The target was an acyl carrier protein from Actinomycetes.

Target sequence: MTTDPVTTTPRTPRLTPEQVLDIVGAELRAELRLEEHALTAGDHLDLLPGADSVRLMRVIAALERRYDIEFDDEEIRTAETVGDLGTLLIAGLGEAGSGR

Starting antibody Fv, numbered sequentially along each chain: VH: EVQLQESGPSLVKPSQTLSLTCSVTGDSIGRRTQSWIRKFPGNKLEYMGYILYRGRTRYHPSLKSRISITRDTSKNQYYLQLNSVTTEDTATYYCARGRMRYWGQGTSVTVSS VL: DIVLTQSPATLSVTPGDSVSLSCRASQSLKGFLHWYQQKSHESPRLLIKYIFISMSGIPSRFSGSGSGTDFTLSINSVETEDFGMYFCQQSSSSPVTFGGGTKLEIK

This is the structural model for those sequences.
């Protein structure tokens, strides 16, 4: 009788969409000074209170530094929503993970 | 840490294909964007193109018809091929990694009869 | 193609001077402007990304500023190690382009 592993050995950790939105949202709230603002995936970045190109680039740079990743500038330019930043982070973490 | 080194011929005849190799140590090439840049006599820099960590390529429009950037992840190398060279392709060629944060030492290529 | 015009072409200074290097773009860059240093016989080094974000290990005397089409690299109290070429580079639109460079040299 073989005992199957309950799961294969853990792969590189993957964040859920909710966790990714929390991470991105926290960085956006910190940089744009929106500590009490509810953020959703559909919120447009350029319409957030306090948003400007400089502050949004700070969010990008902070995420790159924290997770030791480099986003593609083409994908940064086409990101329109909070959810798009989440997608960008998911892609970057997948590419930066060991064996990925 | 991460190191990049260009290799290839220093002299190529007009109409031939220039082929260069970038060898990367200290990290996998599949993790970052890999690019080629050249510096002409007179210090003008030209971004030639890149291969994304997902394998997609983007090229300078003026080079699109004769440039190819490829990679071999098992050898941790990526490559530049530039077809139909002329003397105007004489330059120092650099490979670079990750939005040009890390650069190789550069390799001088002369195109001459 | 976005043209980046750097001025002056050459800037001669005495160590201790504070200087500003200009980069002007043919159209708005929307924050996608970066600065590189290249010393003689060395490869370029990324100093500042996205107008004003310094890379790790870059001395605090280097700072970037600007918006839209006009950008500045500032060096407070130039040191002898700072002499060399400085290039701006944009990634706002394909193709990626560089400025023609400013040579910072000792007076």

All structures and binding outcomes described here were computed, and none was measured.

Trial 1 made heavy Y53T + heavy R99I in the starting design, the first incumbent. Heavy Y53 had rested against target E95, while heavy R99 had formed salt bridges with target E64 and D73 and backbone hydrogen bonds with E70 and F71. Against the target, the pair made for an essentially unchanged binder in the prediction, and was not kept. The threonine only grazed target A91, and the isoleucine retained just the backbone bond to E70. New contacts elsewhere, including a hydrogen bond from light H34 to target D73, may have offset the lost salt bridges.

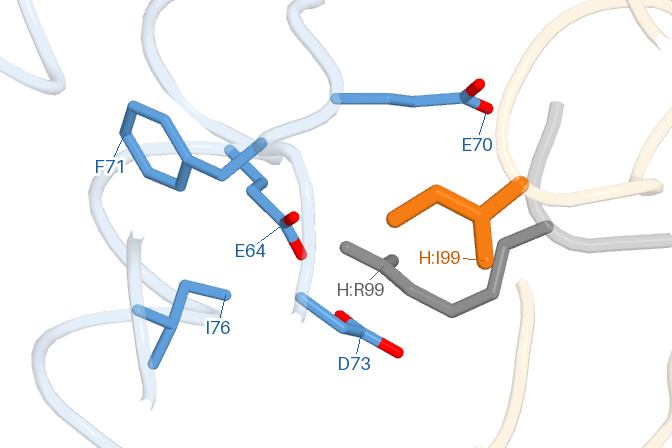
Heavy R99I is shown with target E64, E70, F71, D73 and I76, with the old side chain gray, the new one orange and the target's residues blue. In every panel, a dashed line is a polar contact in that particular model; the text goes by what most predictions agree on, which may be fewer bonds.

Trial 2 introduced heavy L52R + light F52E. The leucine had lain against target D72, and the phenylalanine against target V54 and R58. With these mutations in place, predicted binding was stronger than for the incumbent, and both were carried forward. Heavy R52 still touched target D72, and light E52 kept the V54 contact while forming a salt bridge with target R58. Pairing that positive charge with an acid was a plausible source of the gain, although neither mutation was tested alone.

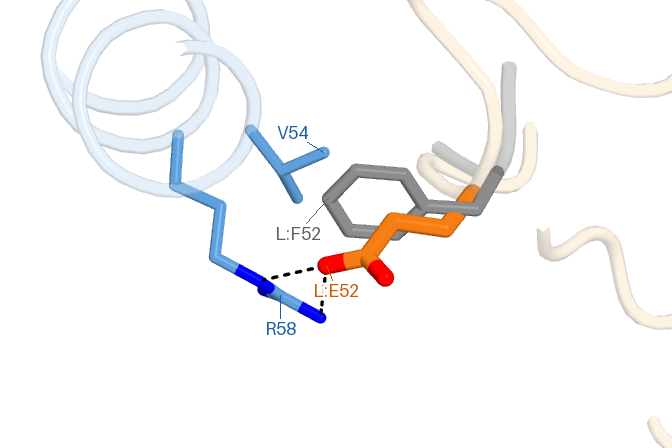
Light F52E is shown with target V54 and R58.

Trial 3 combined light F32Y + light I53L + light S91Q. Light F32 had touched target M57, D73, I76 and R77, light I53 had touched target R58 and A61, and light S91 had hydrogen-bonded to target D73 and, through its backbone, R77. The substitutions reduced predicted affinity and were dropped. Neither the tyrosine nor the glutamine engaged target D73, and the leucine lost A61. Light Y50 also lost its bond to D73, and light K49 its salt bridge to target E64. A looser hold around D73 probably contributed.

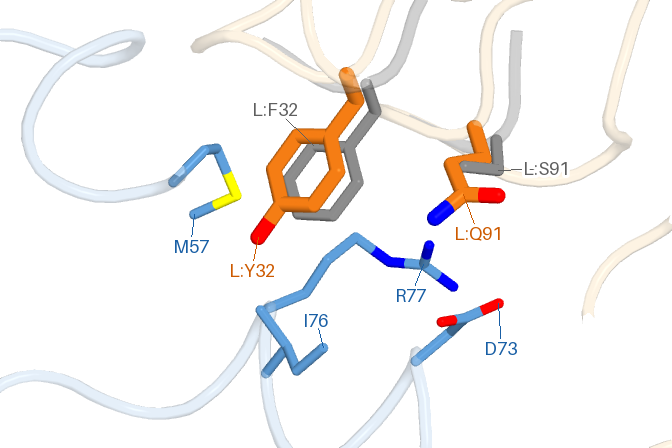
Light F32Y + light S91Q are shown with target M57, D73, I76 and R77.

Trial 4 tested heavy Y50L + heavy G98I + light E52Q. Heavy Y50 and G98 had only brushed target E74 and E70, respectively, whereas light E52 had touched target V54 and paired with R58. The prediction was impaired binding, so the incumbent stayed. Light Q52 kept the V54 contact without the salt bridge, heavy L50 made no lasting contact, and heavy I98 still skimmed E70. The binder also shifted, bringing heavy M100 against target D68 and E70. Either the lost charge or the added bulk at heavy 98 could have been responsible.

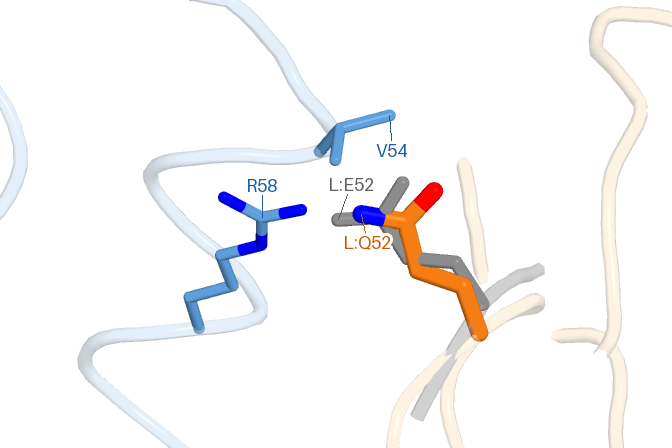
Light E52Q is shown with target V54 and R58.

Trial 5 made heavy Y53K + light G31A. The tyrosine had leaned on target E95 and hydrogen-bonded to it, and the glycine had scarcely reached target S53 and M57. With the pair in place, the binder was predicted to outperform the incumbent, and replaced it. Heavy K53 formed a salt bridge with target E95 and bonded to the E70 backbone, while light A31 settled against target S53 and V54. Heavy R31 also engaged target D68, though some light-chain contacts lapsed. Both the charge match and the added methyl group may have helped.

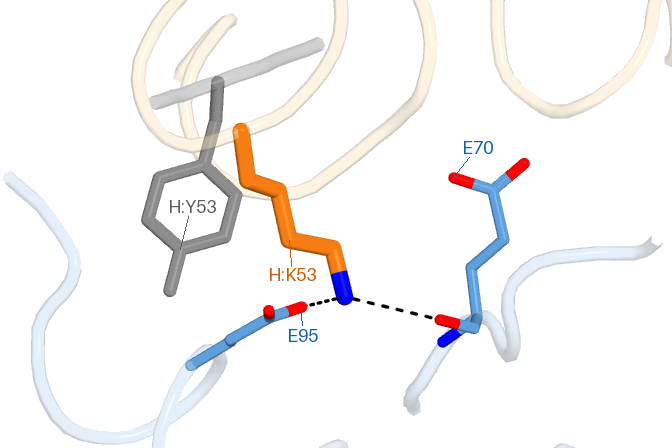
Heavy Y53K is shown with target E70 and E95.

Trial 6 introduced heavy T33N + heavy R52H + light S92G. Heavy T33 had hydrogen-bonded to target E70, heavy R52 had paired with target E70 and E95 while touching D72, and light S92 had grazed target R77. With these changes, the binder was expected to bind better, and it became the incumbent. Heavy N33 and H52 both hydrogen-bonded to target D72, whose salt bridge passed from heavy R56 to heavy K53. Light G92 remained marginal. The gain plausibly came from polar groups converging on the D72 carboxylate.

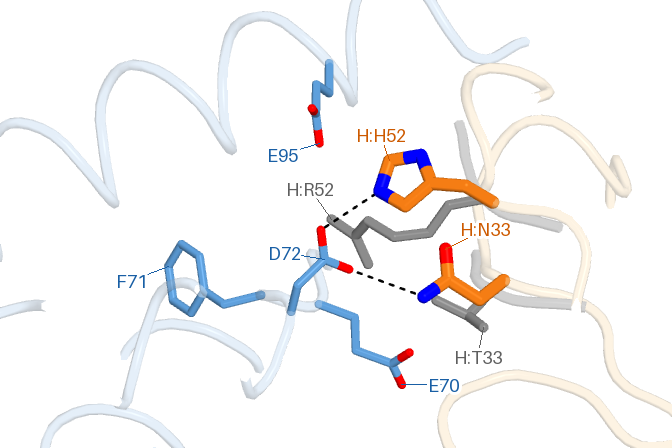
Heavy R52H + heavy T33N are shown with target E70, F71, D72 and E95.

Trial 7 paired heavy R54K + light S91R. Heavy R54 had formed a salt bridge with target E95, and light S91 had bonded to target D73 and R77. The mutations made for a binder of about the same predicted strength, and were not adopted. Heavy K54 merely touched E95. Light R91 gained a salt bridge to D73, but light F32 and Y50 lost their contacts with that residue, so the arginine seemed to replace existing interactions instead of adding to them.

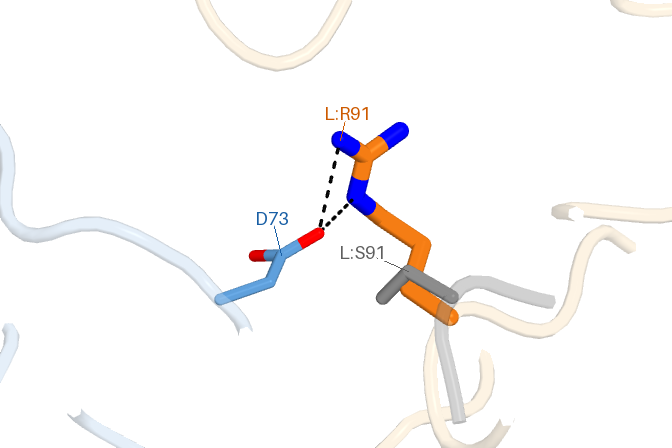
Light S91R is shown with target D73.

Trial 8 tested light K30G + light F32G + light G92N. Light F32 had lain against target D73, I76 and R77, while light K30 and G92 had only skimmed target S53 and R77, respectively. Modelled binding was weaker than for the incumbent, which stood. Light 30 and 92 stayed peripheral, and light G32 had no stable contact. Light Y50 also let go of target D73, and heavy N33 of D72. Removing the ring probably cost both its own packing and support for nearby contacts.

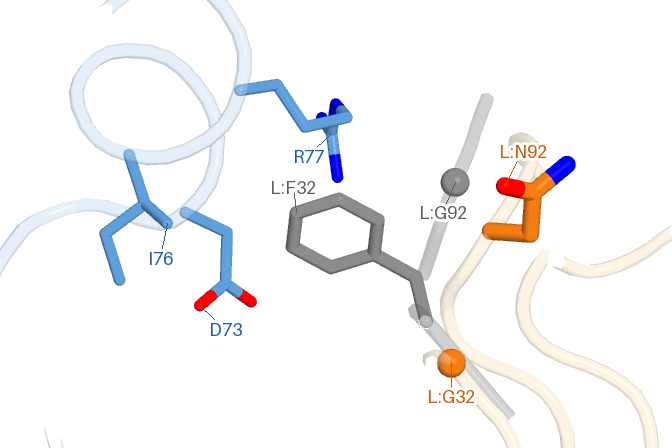
Light F32G + light G92N are shown with target D73, I76 and R77.

Trial 9 made heavy R32S + light E52Y. Heavy R32 had held target D68 by a salt bridge and a bond to its backbone, and had touched I69 and E70. Light E52 had touched target V54 and paired with R58. The substitutions sharply reduced predicted affinity and were discarded. The serine offered only a hydrogen bond to target E70, and the tyrosine kept only V54. Losing charge pairs in separate parts of the interface likely explained the size of the drop.

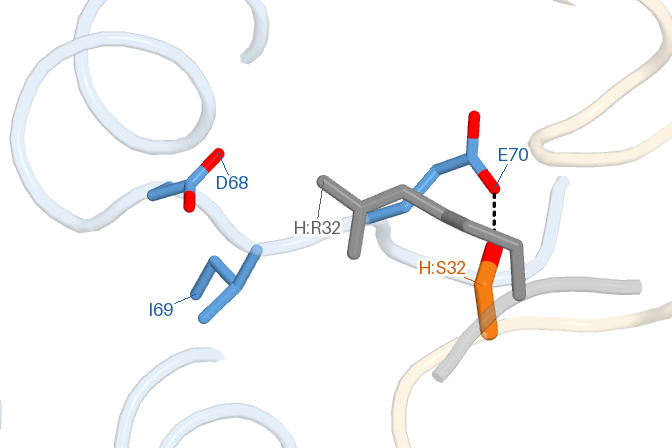
Heavy R32S is shown with target D68, I69 and E70.

Trial 10 combined heavy R32H + heavy R99S. Heavy R32 had spanned target D68 to E70, and heavy R99 had paired with target E64, touched E70 and bonded to the F71 backbone. The computed result was severely impaired binding, and the incumbent remained. The histidine touched only E70, the serine had no steady partner, and heavy H52 and K53 lost their bonds to target D72. Since heavy R99 had been replaced without net cost in trial 1, suspicion fell more on losing heavy R32, though serine might have been less tolerable than isoleucine.

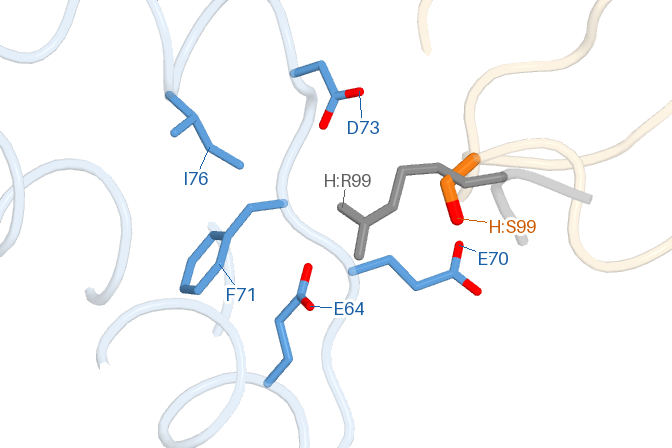
Heavy R99S is shown with target E64, E70, F71, D73 and I76.

Trial 11 introduced light A31H + light I53W. The alanine had sat against target S53, and the isoleucine against target M57 and R58. With both in place, the binder was predicted to underperform the incumbent by a wide margin, and was set aside. Light H31 touched M57 instead of S53, and light W53 kept only R58. The larger rings may have fitted poorly against this helix, but the modest contact changes did not explain so large a loss.

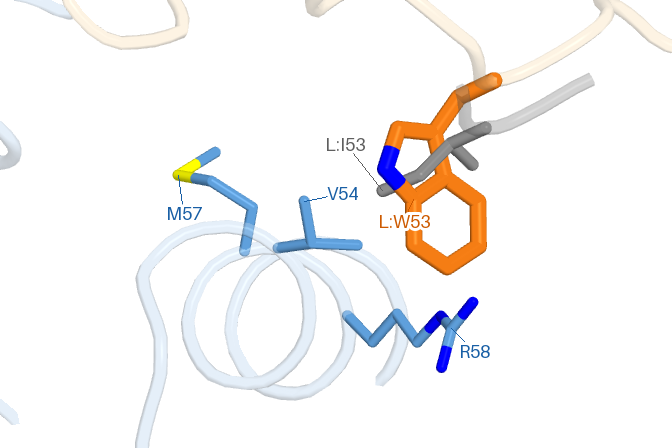
Light I53W is shown with target V54, M57 and R58.

Trial 12 tested heavy R54N + light F32Y. The arginine had paired with target E95, and the phenylalanine had touched target D73, I76 and R77. The resulting binder was expected to bind about equally well, so the incumbent was retained. Heavy N54 made no lasting contact, light Y32 lay against target M57, D73 and R77, and light A31 gained target V54. This suggested that the heavy R54 salt bridge was dispensable, and that the loss in trial 3 owed more to the tyrosine's companion mutations.

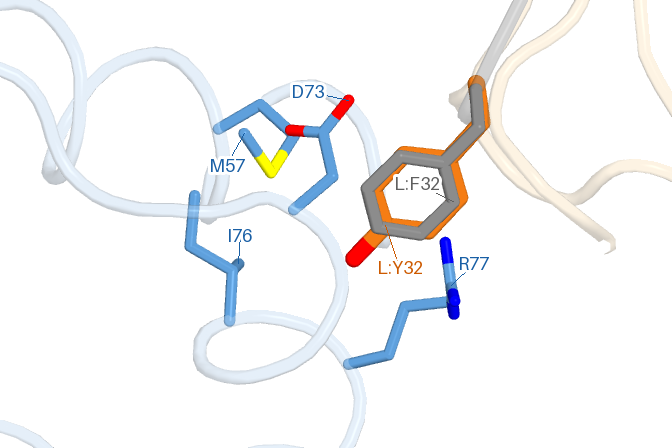
Light F32Y is shown with target M57, D73, I76 and R77.

Trial 13 made heavy G30P + light I53V. The glycine had had no stable target contact, and the isoleucine had rested on target M57 and R58. The pair made for a worse predicted binder and was dropped. Light V53 touched target A61 instead. Heavy P30 remained out of contact, but neighboring heavy R31 and R32 lost their salt bridges to target D68. Proline may have constrained that loop unfavorably, although the shorter valine could also have contributed.

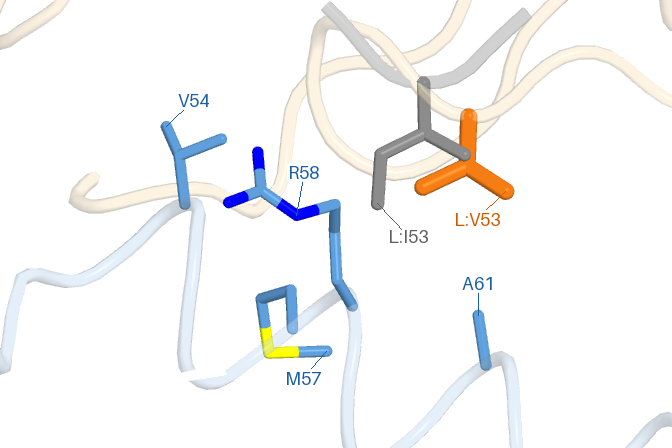
Light I53V is shown with target V54, M57, R58 and A61.

Trial 14 paired heavy K53Y + light G92A. The lysine had formed salt bridges with target D72 and E95 and bonded to the E70 backbone, while the glycine had brushed target R77. Predicted binding was weaker than for the incumbent, and neither mutation was kept. Heavy Y53 only leaned on E95, and heavy H52 lost its bond to D72. Light A92 remained marginal, so the lost lysine was the likelier cause, consistent with trial 5.

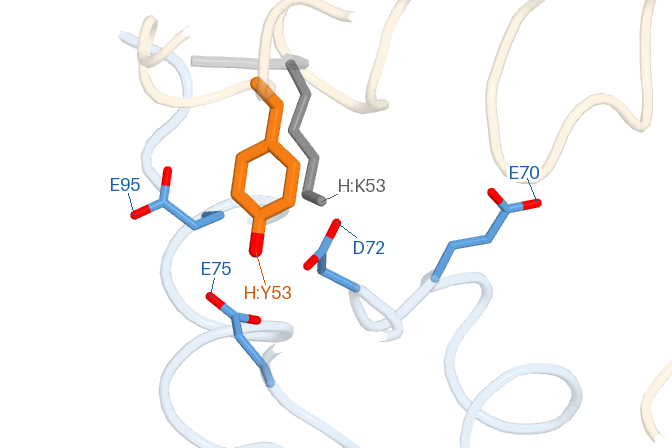
Heavy K53Y is shown with target E70, D72, E75 and E95.

Trial 15 combined heavy G98A + light F32L. The glycine had grazed target E70, and the phenylalanine had covered target D73, I76 and R77. The substitutions reduced computed affinity and were not adopted. Heavy A98 still hardly reached E70, and light L32 kept I76 and R77 but lost D73. The salt bridges from heavy R31 and R32 to target D68 also disappeared. Leucine may have been a poor substitute for a flat ring, or the alanine may have disturbed the heavy-chain loops.

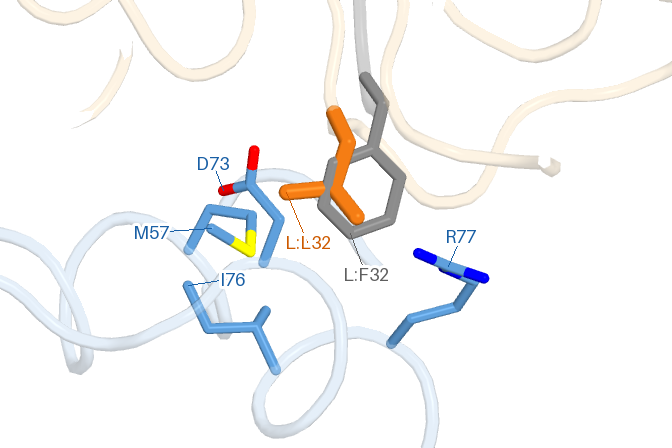
Light F32L is shown with target M57, D73, I76 and R77.

The best design was the one from trial 6, carrying heavy T33N + heavy L52H + heavy Y53K + light G31A + light F52E + light S92G relative to the start. It was predicted to bind far better than the starting design, with a confidently modelled interface.

Final design: VH: EVQLQESGPSLVKPSQTLSLTCSVTGDSIGRRNQSWIRKFPGNKLEYMGYIHKRGRTRYHPSLKSRISITRDTSKNQYYLQLNSVTTEDTATYYCARGRMRYWGQGTSVTVSS VL: DIVLTQSPATLSVTPGDSVSLSCRASQSLKAFLHWYQQKSHESPRLLIKYIEISMSGIPSRFSGSGSGTDFTLSINSVETEDFGMYFCQQSGSSPVTFGGGTKLEIK

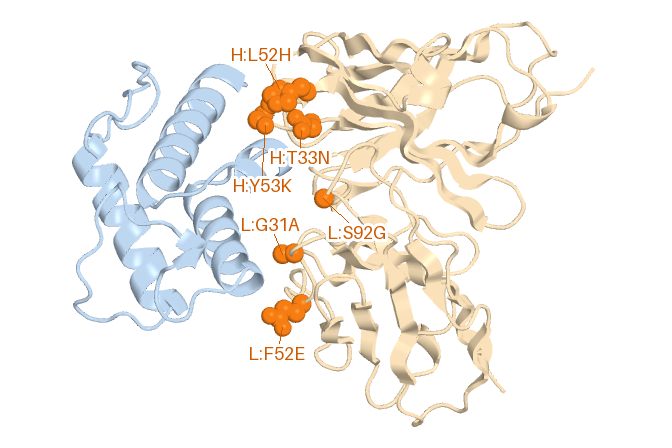
The whole final complex is shown with the target pale blue, the binder pale orange and the side chains that differ from the start as orange spheres.

On the heavy chain, the predictions favored positive charges and hydrogen-bond donors facing the target's acidic residues. Heavy R31 and R32 held target D68, heavy N33 and H52 bonded to target D72, and heavy K53 bridged target D72 and E95. The salt bridges of heavy R54 and R99 appeared more negotiable, as each residue was replaced once without net loss.

On the light chain, they favored close packing with well-placed polar groups: an aromatic ring at light 32 against target D73 and R77, light Y50 and S91 bonding to D73, a small alanine at light 31 by target S53, and isoleucine at light 53 on target M57 and R58. The same target R58 was best matched by glutamate at light 52.

The predictions disfavored designs that removed the charge at heavy 32, heavy 53 or light 52, lost the ring at light 32, replaced light I53, or filled in the glycines at heavy 30 and 98. Because every trial changed several residues together, these preferences remained inferences about the individual positions.